# Side-chain replacements in a nanobody against an archaeal aminotransferase

The target was an aminotransferase class I/classII large domain-containing protein from Thermoprotei.

Target sequence: MRYIREVVEVYRQRRDVAVSALRKYVPEARFVTPSGSMFVFVDLARYVQDGESFARELLERHNVAVVPGSYFSDVYKAAVRVSFVTETPQRIEEGIKRIGQATGSK

Starting nanobody, numbered sequentially along the chain: QVQLQESGGGLVQAGGSLRLSCAAAGRTDSTYSMGWFRQAPGKEREFVGTMNRRGGSTYYADSVKGRFIISRDNAKNTVYLQMNSLKPEDTAVYYCAASERYLLRPDTANYWGQGTQVTVSS

In silico complex, binder last:
Amino acid sequence: MRYIREVVEVYRQRRDVAVSALRKYVPEARFVTPSGSMFVFVDLARYVQDGESFARELLERHNVAVVPGSYFSDVYKAAVRVSFVTETPQRIEEGIKRIGQATGSK
Amino acid sequence: QVQLQESGGGLVQAGGSLRLSCAAAGRTDSTYSMGWFRQAPGKEREFVGTMNRRGGSTYYADSVKGRFIISRDNAKNTVYLQMNSLKPEDTAVYYCAASERYLLRPDTANYWGQGTQVTVSS
Repeated sequence: MRYIREVVEVYRQRRDVAVSALRKYVPEARFVTPSGSMFVFVDLARYVQDGESFARELLERHNVAVVPGSYFSDVYKAAVRVSFVTETPQRIEEGIKRIGQATGSK
Repeated sequence: QVQLQESGGGLVQAGGSLRLSCAAAGRTDSTYSMGWFRQAPGKEREFVGTMNRRGGSTYYADSVKGRFIISRDNAKNTVYLQMNSLKPEDTAVYYCAASERYLLRPDTANYWGQGTQVTVSS
């Protein structure tokens, strides 16, 4: 029971950091707050034409790895999947801050 | 302020090639993306392609993908549109546009050029 609680609290902390960073640095992005998944799909339609091209720029220019949403469905053409479960809170926030910078947001 | 000036338009036979230039002047470091739109008579202005000025990544409309190539010369603050395998359907006034955002759409474009005519004869 204690081990399960600790894992849940770490997950919740990392989820909350990701959601807070998205609201701070990518305020026009849309997403559903995850309840149990290890990632969040982030709709960037107000920022990019294409998630695949943007994911490539994030990796090449900003050292941020995300999965283009188009790999999962045409509905997610302008979205990216952001993983947060395997990262420290600081790395989660920095990665999402860089996503915001890459959109040309101030 | 950024000023954009297109050049290189003209008449070309179908299957031919043409290169457009867009020279940028002014506070060009404030632009994040530059690209091309086109407008045929009686039609809405259509997205052609965009380039992120910093990373060089590009994105193209499906109708031109594989035939049109955007490139740049940072020393001249100039973006090019190389148009290959031209079709009569490519006939339009071509506009250069720039945005202070990554996304380049008519409603996000901060700056526009005057346009240059491209005519593709059959």

All structures and binding changes described here were computed, not measured.

1. Arg54Asn, in CDR2, was predicted to bind far better than the starting nanobody, which the model could not place confidently. Asn54 hydrogen-bonded to the target's Glu57 and rested against its Arg61. A short, neutral amide probably suited this spot because it could engage the acid without bringing a second positive charge near Arg61. This mutant became the reference.

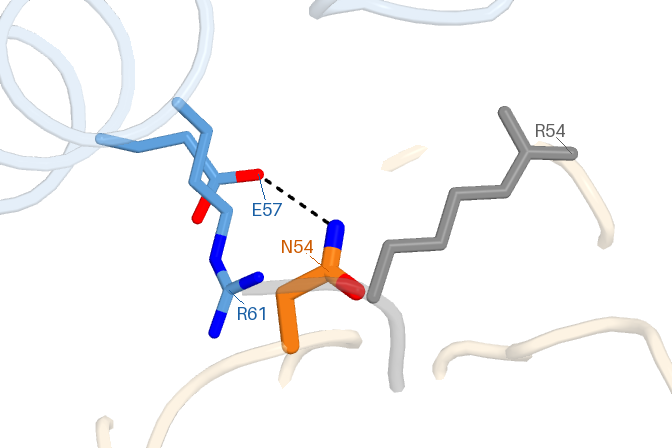
Arg54Asn beside target Glu57 and Arg61, with the old side chain in gray, the new one in orange and target residues in blue. In every panel, a dashed line is a polar contact in that particular model; the text goes by what most predictions agree on, which may be fewer bonds.

2. With Arg53Tyr, also in CDR2, predicted binding was much looser. Arg53 had hydrogen-bonded to the backbone of the target's Ala102, and with tyrosine there was no reliable pose. A rigid ring may have been unable to mimic arginine's flexible reach.

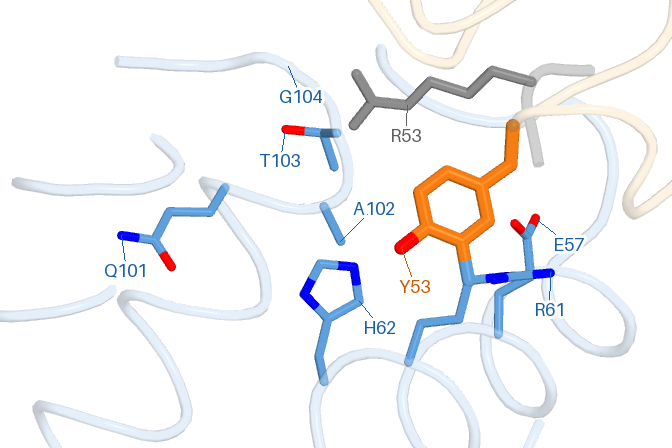
Arg53Tyr with target residues including Gln101, Ala102 and Thr103.

3. Relative to the reference, Arg53Trp/Asn54Arg/Asn110Asp made a far poorer predicted binder. Trp53 lost the bond to the target's Ala102, Arg54 only grazed target Arg61, and Asp110 in CDR3 found no steady partner. Some contacts formed elsewhere, but hydrogen bonds to target Gln49, Asp50 and Ser53 disappeared. No single replacement could be blamed, although one undid the earlier gain.

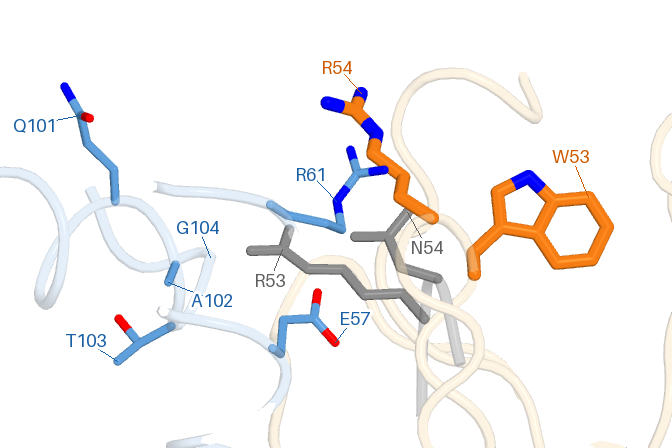
Arg53Trp and Asn54Arg with target residues including Glu57, Arg61 and Ala102.

4. The Gly55Leu mutant engaged the target far more strongly in the model. Glycine had made no steady contact from this CDR2 position, whereas leucine lay against Arg56, Glu57 and Glu60 on a target helix. These residues have charged tips but hydrocarbon stems, which likely gave leucine a surface to cover. This became the reference.

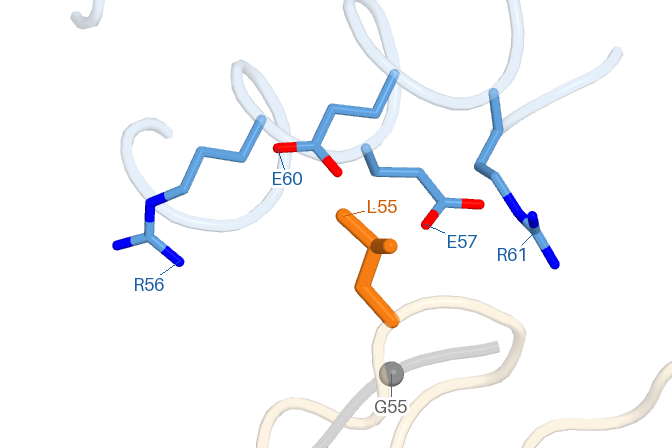
Gly55Leu with target Arg56, Glu57, Glu60 and Arg61.

5. Thr31Ile/Asn52Arg/Asn110Asp was predicted to bind better and became the reference. Arg52 in CDR2 kept asparagine's hydrogen bond to target Gln49 and added a salt bridge to Asp50. Asp110, previously an asparagine without a partner, paired with target Lys106. Position 31 in CDR1 made no steady contact either way. The binder's Ser30 and Tyr32 gained contacts near the target's C-terminus, while its Arg53 and Tyr59 lost hydrogen bonds. The new charge pairs were a plausible explanation, but the three replacements shared the credit.

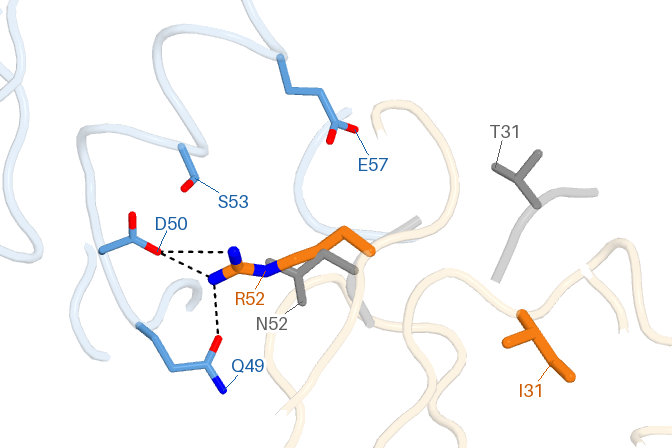
Asn52Arg and Thr31Ile with target Gln49, Asp50, Ser53 and Glu57.

6. The model placed Tyr102Ile, in CDR3, far below the reference. Tyr102 had nestled among the target's Val48, Phe54, Glu57 and Thr103, hydrogen-bonding to the backbones of Phe54 and Thr103. Isoleucine left the complex without a convincing pose, suggesting that a short, branched chain could not fill the ring's space.

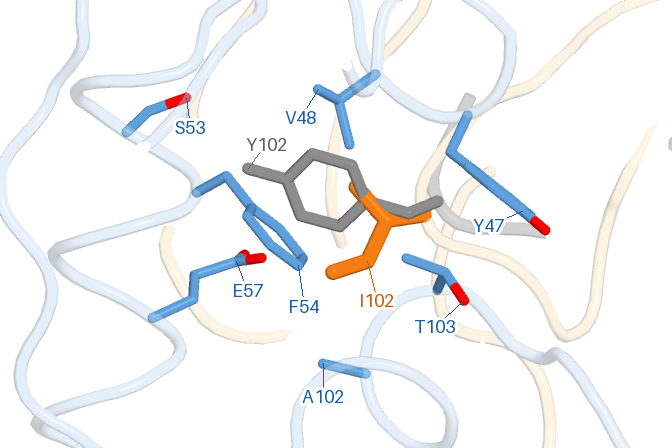
Tyr102Ile with target residues including Val48, Phe54, Glu57 and Thr103.

7. With Leu55Gly, predicted binding loosened greatly. Leucine's contacts with target Arg56, Glu57, Glu60 and Arg61 vanished, as did the binder's Arg52 salt bridge and the Asn54 hydrogen bond to Glu57. New hydrogen bonds from binder Tyr32 and Ser57 did not compensate. Leucine seemed to steady its neighbors as well as cover the helix.

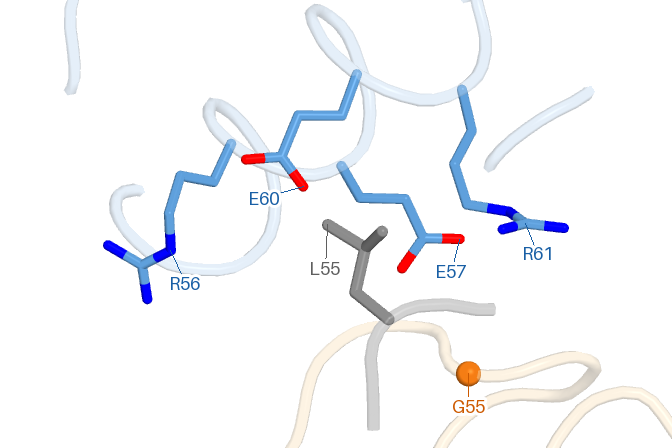
Leu55Gly with target Arg56, Glu57, Glu60 and Arg61.

8. Compared with the reference, Leu104Ser in CDR3 gave a much poorer predicted binder, with no dependable pose. Leu104 had hydrogen-bonded to target Gln49 through its own backbone, which serine could also supply, so the contacts did not explain the loss. Leucine may have helped shape the loop.

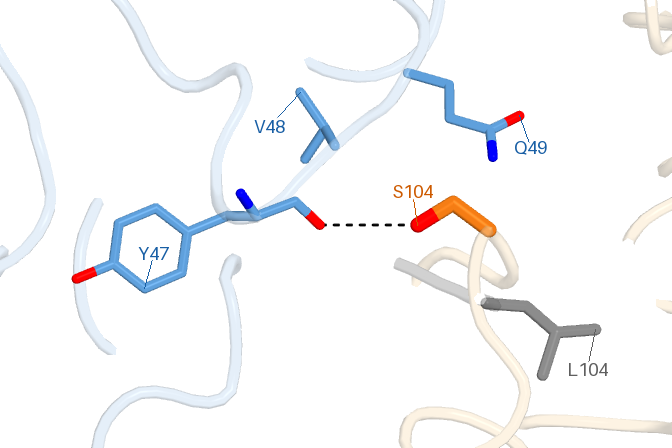
Leu104Ser with target Tyr47, Val48 and Gln49.

9. The Ser30Ala/Asn54Arg/Glu100Asp mutant was predicted to engage the target far more weakly and could not be placed confidently. In the reference, Ser30 and CDR3's Glu100 made backbone hydrogen bonds with target Ser105, Glu100 leaned on Lys106, and Asn54 bonded to Glu57 and Arg61. Arginine at 54 was again a suspect, but the other replacements could not be cleared.

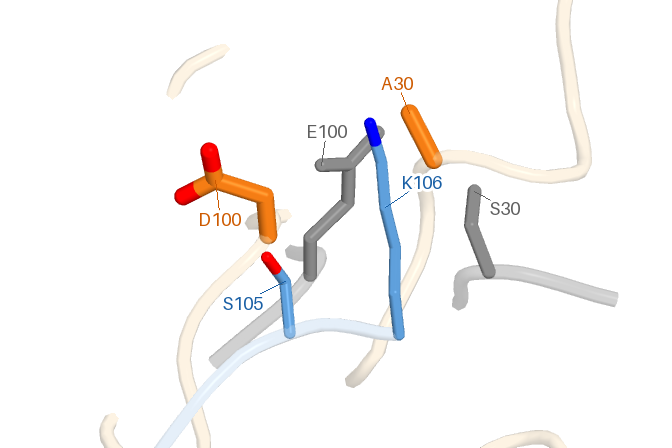
Glu100Asp and Ser30Ala with target Ser105 and Lys106.

10. Arg52Ser bound far worse in the model and was dropped. Arginine's hydrogen bond to target Gln49 and salt bridge to Asp50 gave way to a faint touch on Glu57, and the binder's Ser30, Tyr32 and Tyr102 each lost a contact. Serine was probably too short to reach Gln49, as both asparagine and arginine had, and it offered Asp50 no opposite charge.

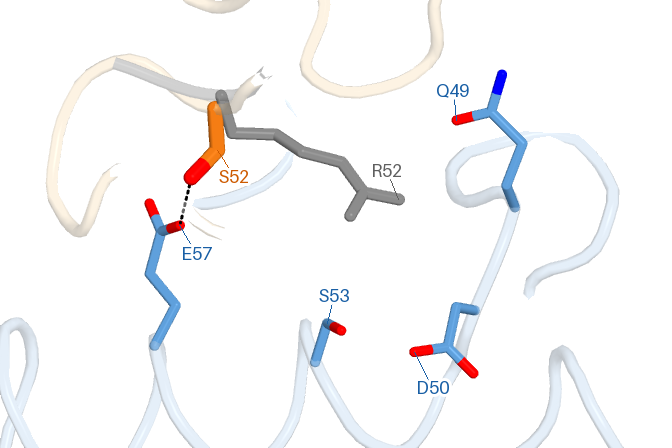
Arg52Ser with target Gln49, Asp50, Ser53 and Glu57.

11. The prediction for Leu103Val, in CDR3, fell far below the reference. Leu103 had lain along the target loop of Arg46, Tyr47, Val48 and Gln49, with a backbone-to-backbone hydrogen bond to Tyr47. Valine kept no steady contact. It is similarly hydrophobic but shorter and branched nearer the backbone, so shape probably mattered.

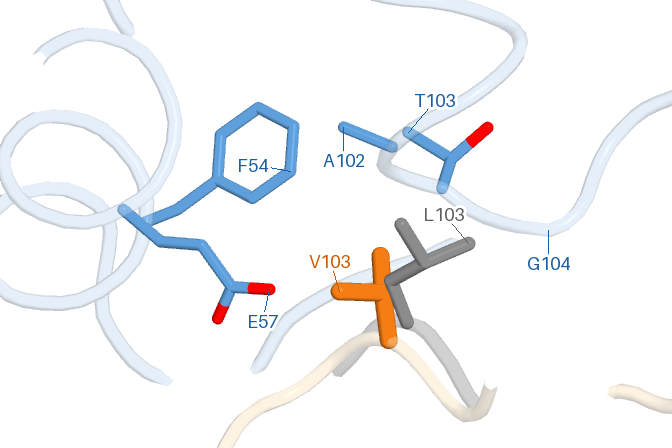
Leu103Val, with the old binder laid onto the new pose, and target Phe54, Glu57, Ala102, Thr103 and Gly104.

12. With Tyr102Phe, predicted binding stayed about the same, and the reference kept tyrosine. Phenylalanine retained the packing on target Val48, Phe54, Glu57 and Thr103 and the backbone bond to Thr103, and also touched Ser53. The hydrogen bond to target Phe54 was lost at no evident cost. Together with the isoleucine result, this suggested that the ring mattered more than its hydroxyl.

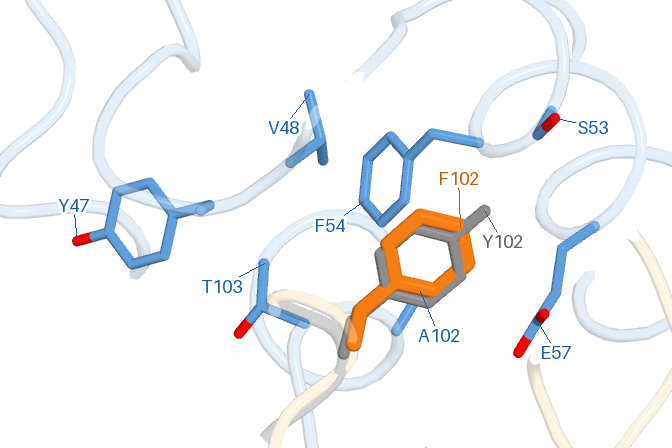
Tyr102Phe with target residues including Val48, Ser53, Phe54, Glu57 and Thr103.

13. Relative to the reference, Arg105Ile in CDR3 made a roughly equivalent predicted binder and was not carried forward. Arginine had hydrogen-bonded to the backbone of target Ala45, while isoleucine merely brushed Gln49. That bond apparently added little, perhaps because water could satisfy the same groups.

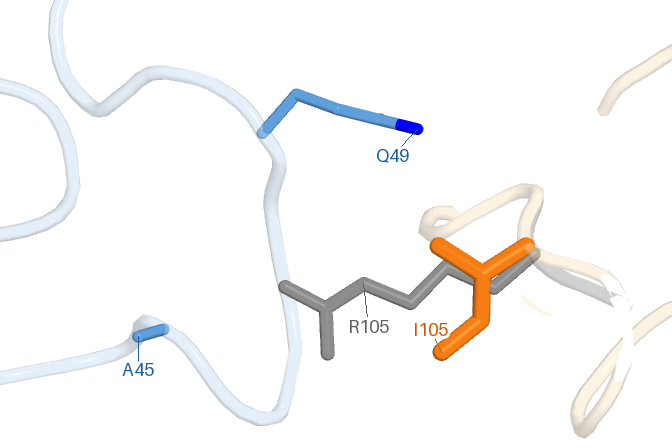
Arg105Ile with target Ala45 and Gln49.

14. The Ser30Trp mutant, altered in CDR1, engaged the target about as strongly as the reference in the model. A backbone hydrogen bond to target Ser105 was traded for packing against the same residue. There seemed to be room for bulk but no reward for it, and serine stayed.

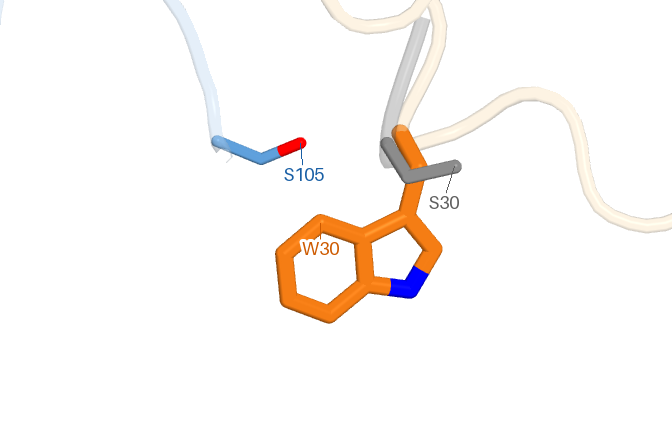
Ser30Trp with target Ser105.

15. Arg52Asn/Asn54Arg/Leu55Gly was predicted to bind far worse and was dropped. It returned CDR2 to its starting sequence, removing the side chains that had paired with target Asp50, bonded to Glu57 and covered the helix. No trustworthy pose remained, so Ile31 and Asp110 appeared insufficient to hold the binder in place.

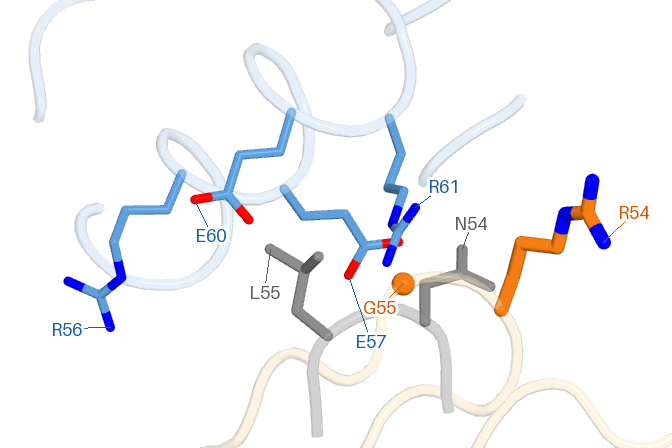
Leu55Gly and Asn54Arg with target Arg56, Glu57, Glu60 and Arg61.

16. Modelling put Leu103Phe far below the reference, with no settled pose. Leucine's fit along target residues 46 to 49 was not reproduced by a larger, flat ring. Since the smaller valine had also fared badly, this position seemed to select for a particular size and shape.

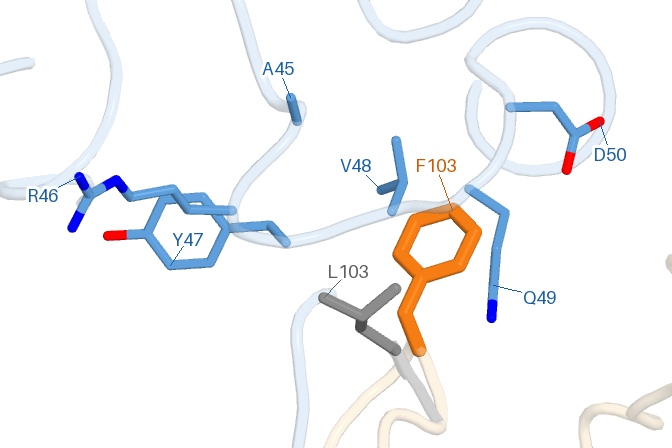
Leu103Phe, laid onto the earlier design's pose, with target residues Ala45 through Asp50.

17. With Leu104Phe, predicted binding was much looser and the pose became uncertain. As with serine, leucine's backbone bond to target Gln49 did not account for the result. Hydrophobicity alone was evidently not enough, and leucine's shape may have supported the CDR3 conformation.

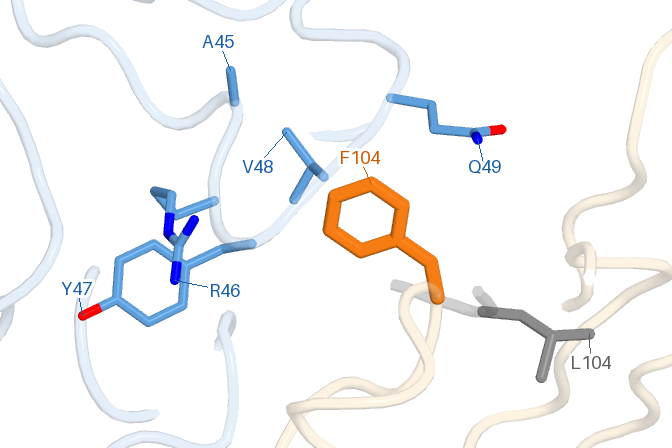
Leu104Phe with target residues Ala45 through Gln49.

18. Against the reference, Leu103Ser made a far poorer predicted binder that the model could not position reliably. A small polar group had little to offer in place of leucine's packing along target Arg46 to Gln49. Like valine and phenylalanine, it pointed to a need for a close hydrophobic fit.

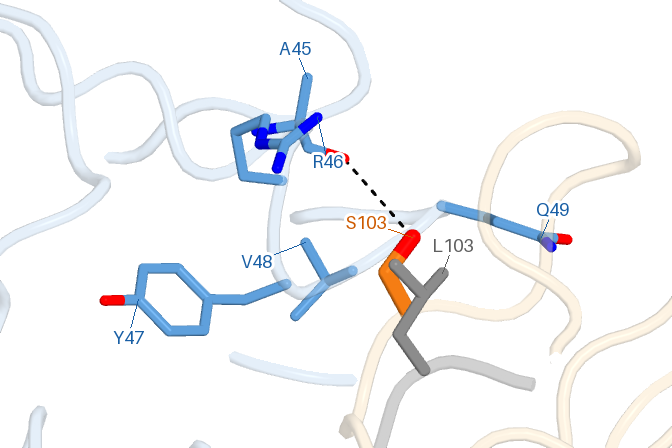
Leu103Ser with target residues Ala45 through Gln49.

The best design overall was mutant 5, which carried Thr31Ile/Asn52Arg/Arg54Asn/Gly55Leu/Asn110Asp relative to the start. It was predicted to bind far better than the starting nanobody, with a confidently modelled interface.

Final sequence: QVQLQESGGGLVQAGGSLRLSCAAAGRTDSIYSMGWFRQAPGKEREFVGTMRRNLGSTYYADSVKGRFIISRDNAKNTVYLQMNSLKPEDTAVYYCAASERYLLRPDTADYWGQGTQVTVSS

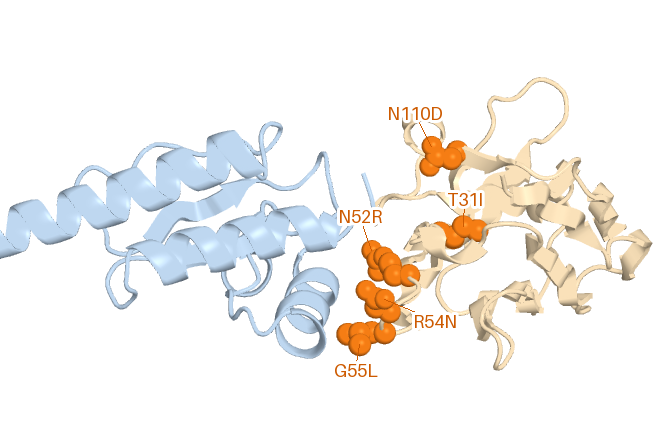
The final complex, with the target in pale blue, the binder in pale orange and side chains that differ from the start as orange spheres.

For this target, the predictions favored an interface carried by CDR2 and CDR3. In CDR2, that meant a long, positive side chain at 52 for target Gln49 and Asp50, a neutral amide at 54 for target Glu57 and Arg61, and leucine at 55 to cover the helix. In CDR3, it meant an aromatic ring at 102 against target Val48 and Phe54, leucine at 103 along the target's 46–49 loop, and leucine at 104 for less obvious reasons. Asp110 complemented target Lys106, though its contribution was never isolated. Binder positions 30 and 105 each tolerated a very different side chain.

The predictions disfavored serine at 52, arginine at 54, glycine at 55, isoleucine at 102, and every tested departure from leucine at 103 or 104. Aromatic rings at 53 also fared badly, although they were tried only before Arg53 lost its target contacts.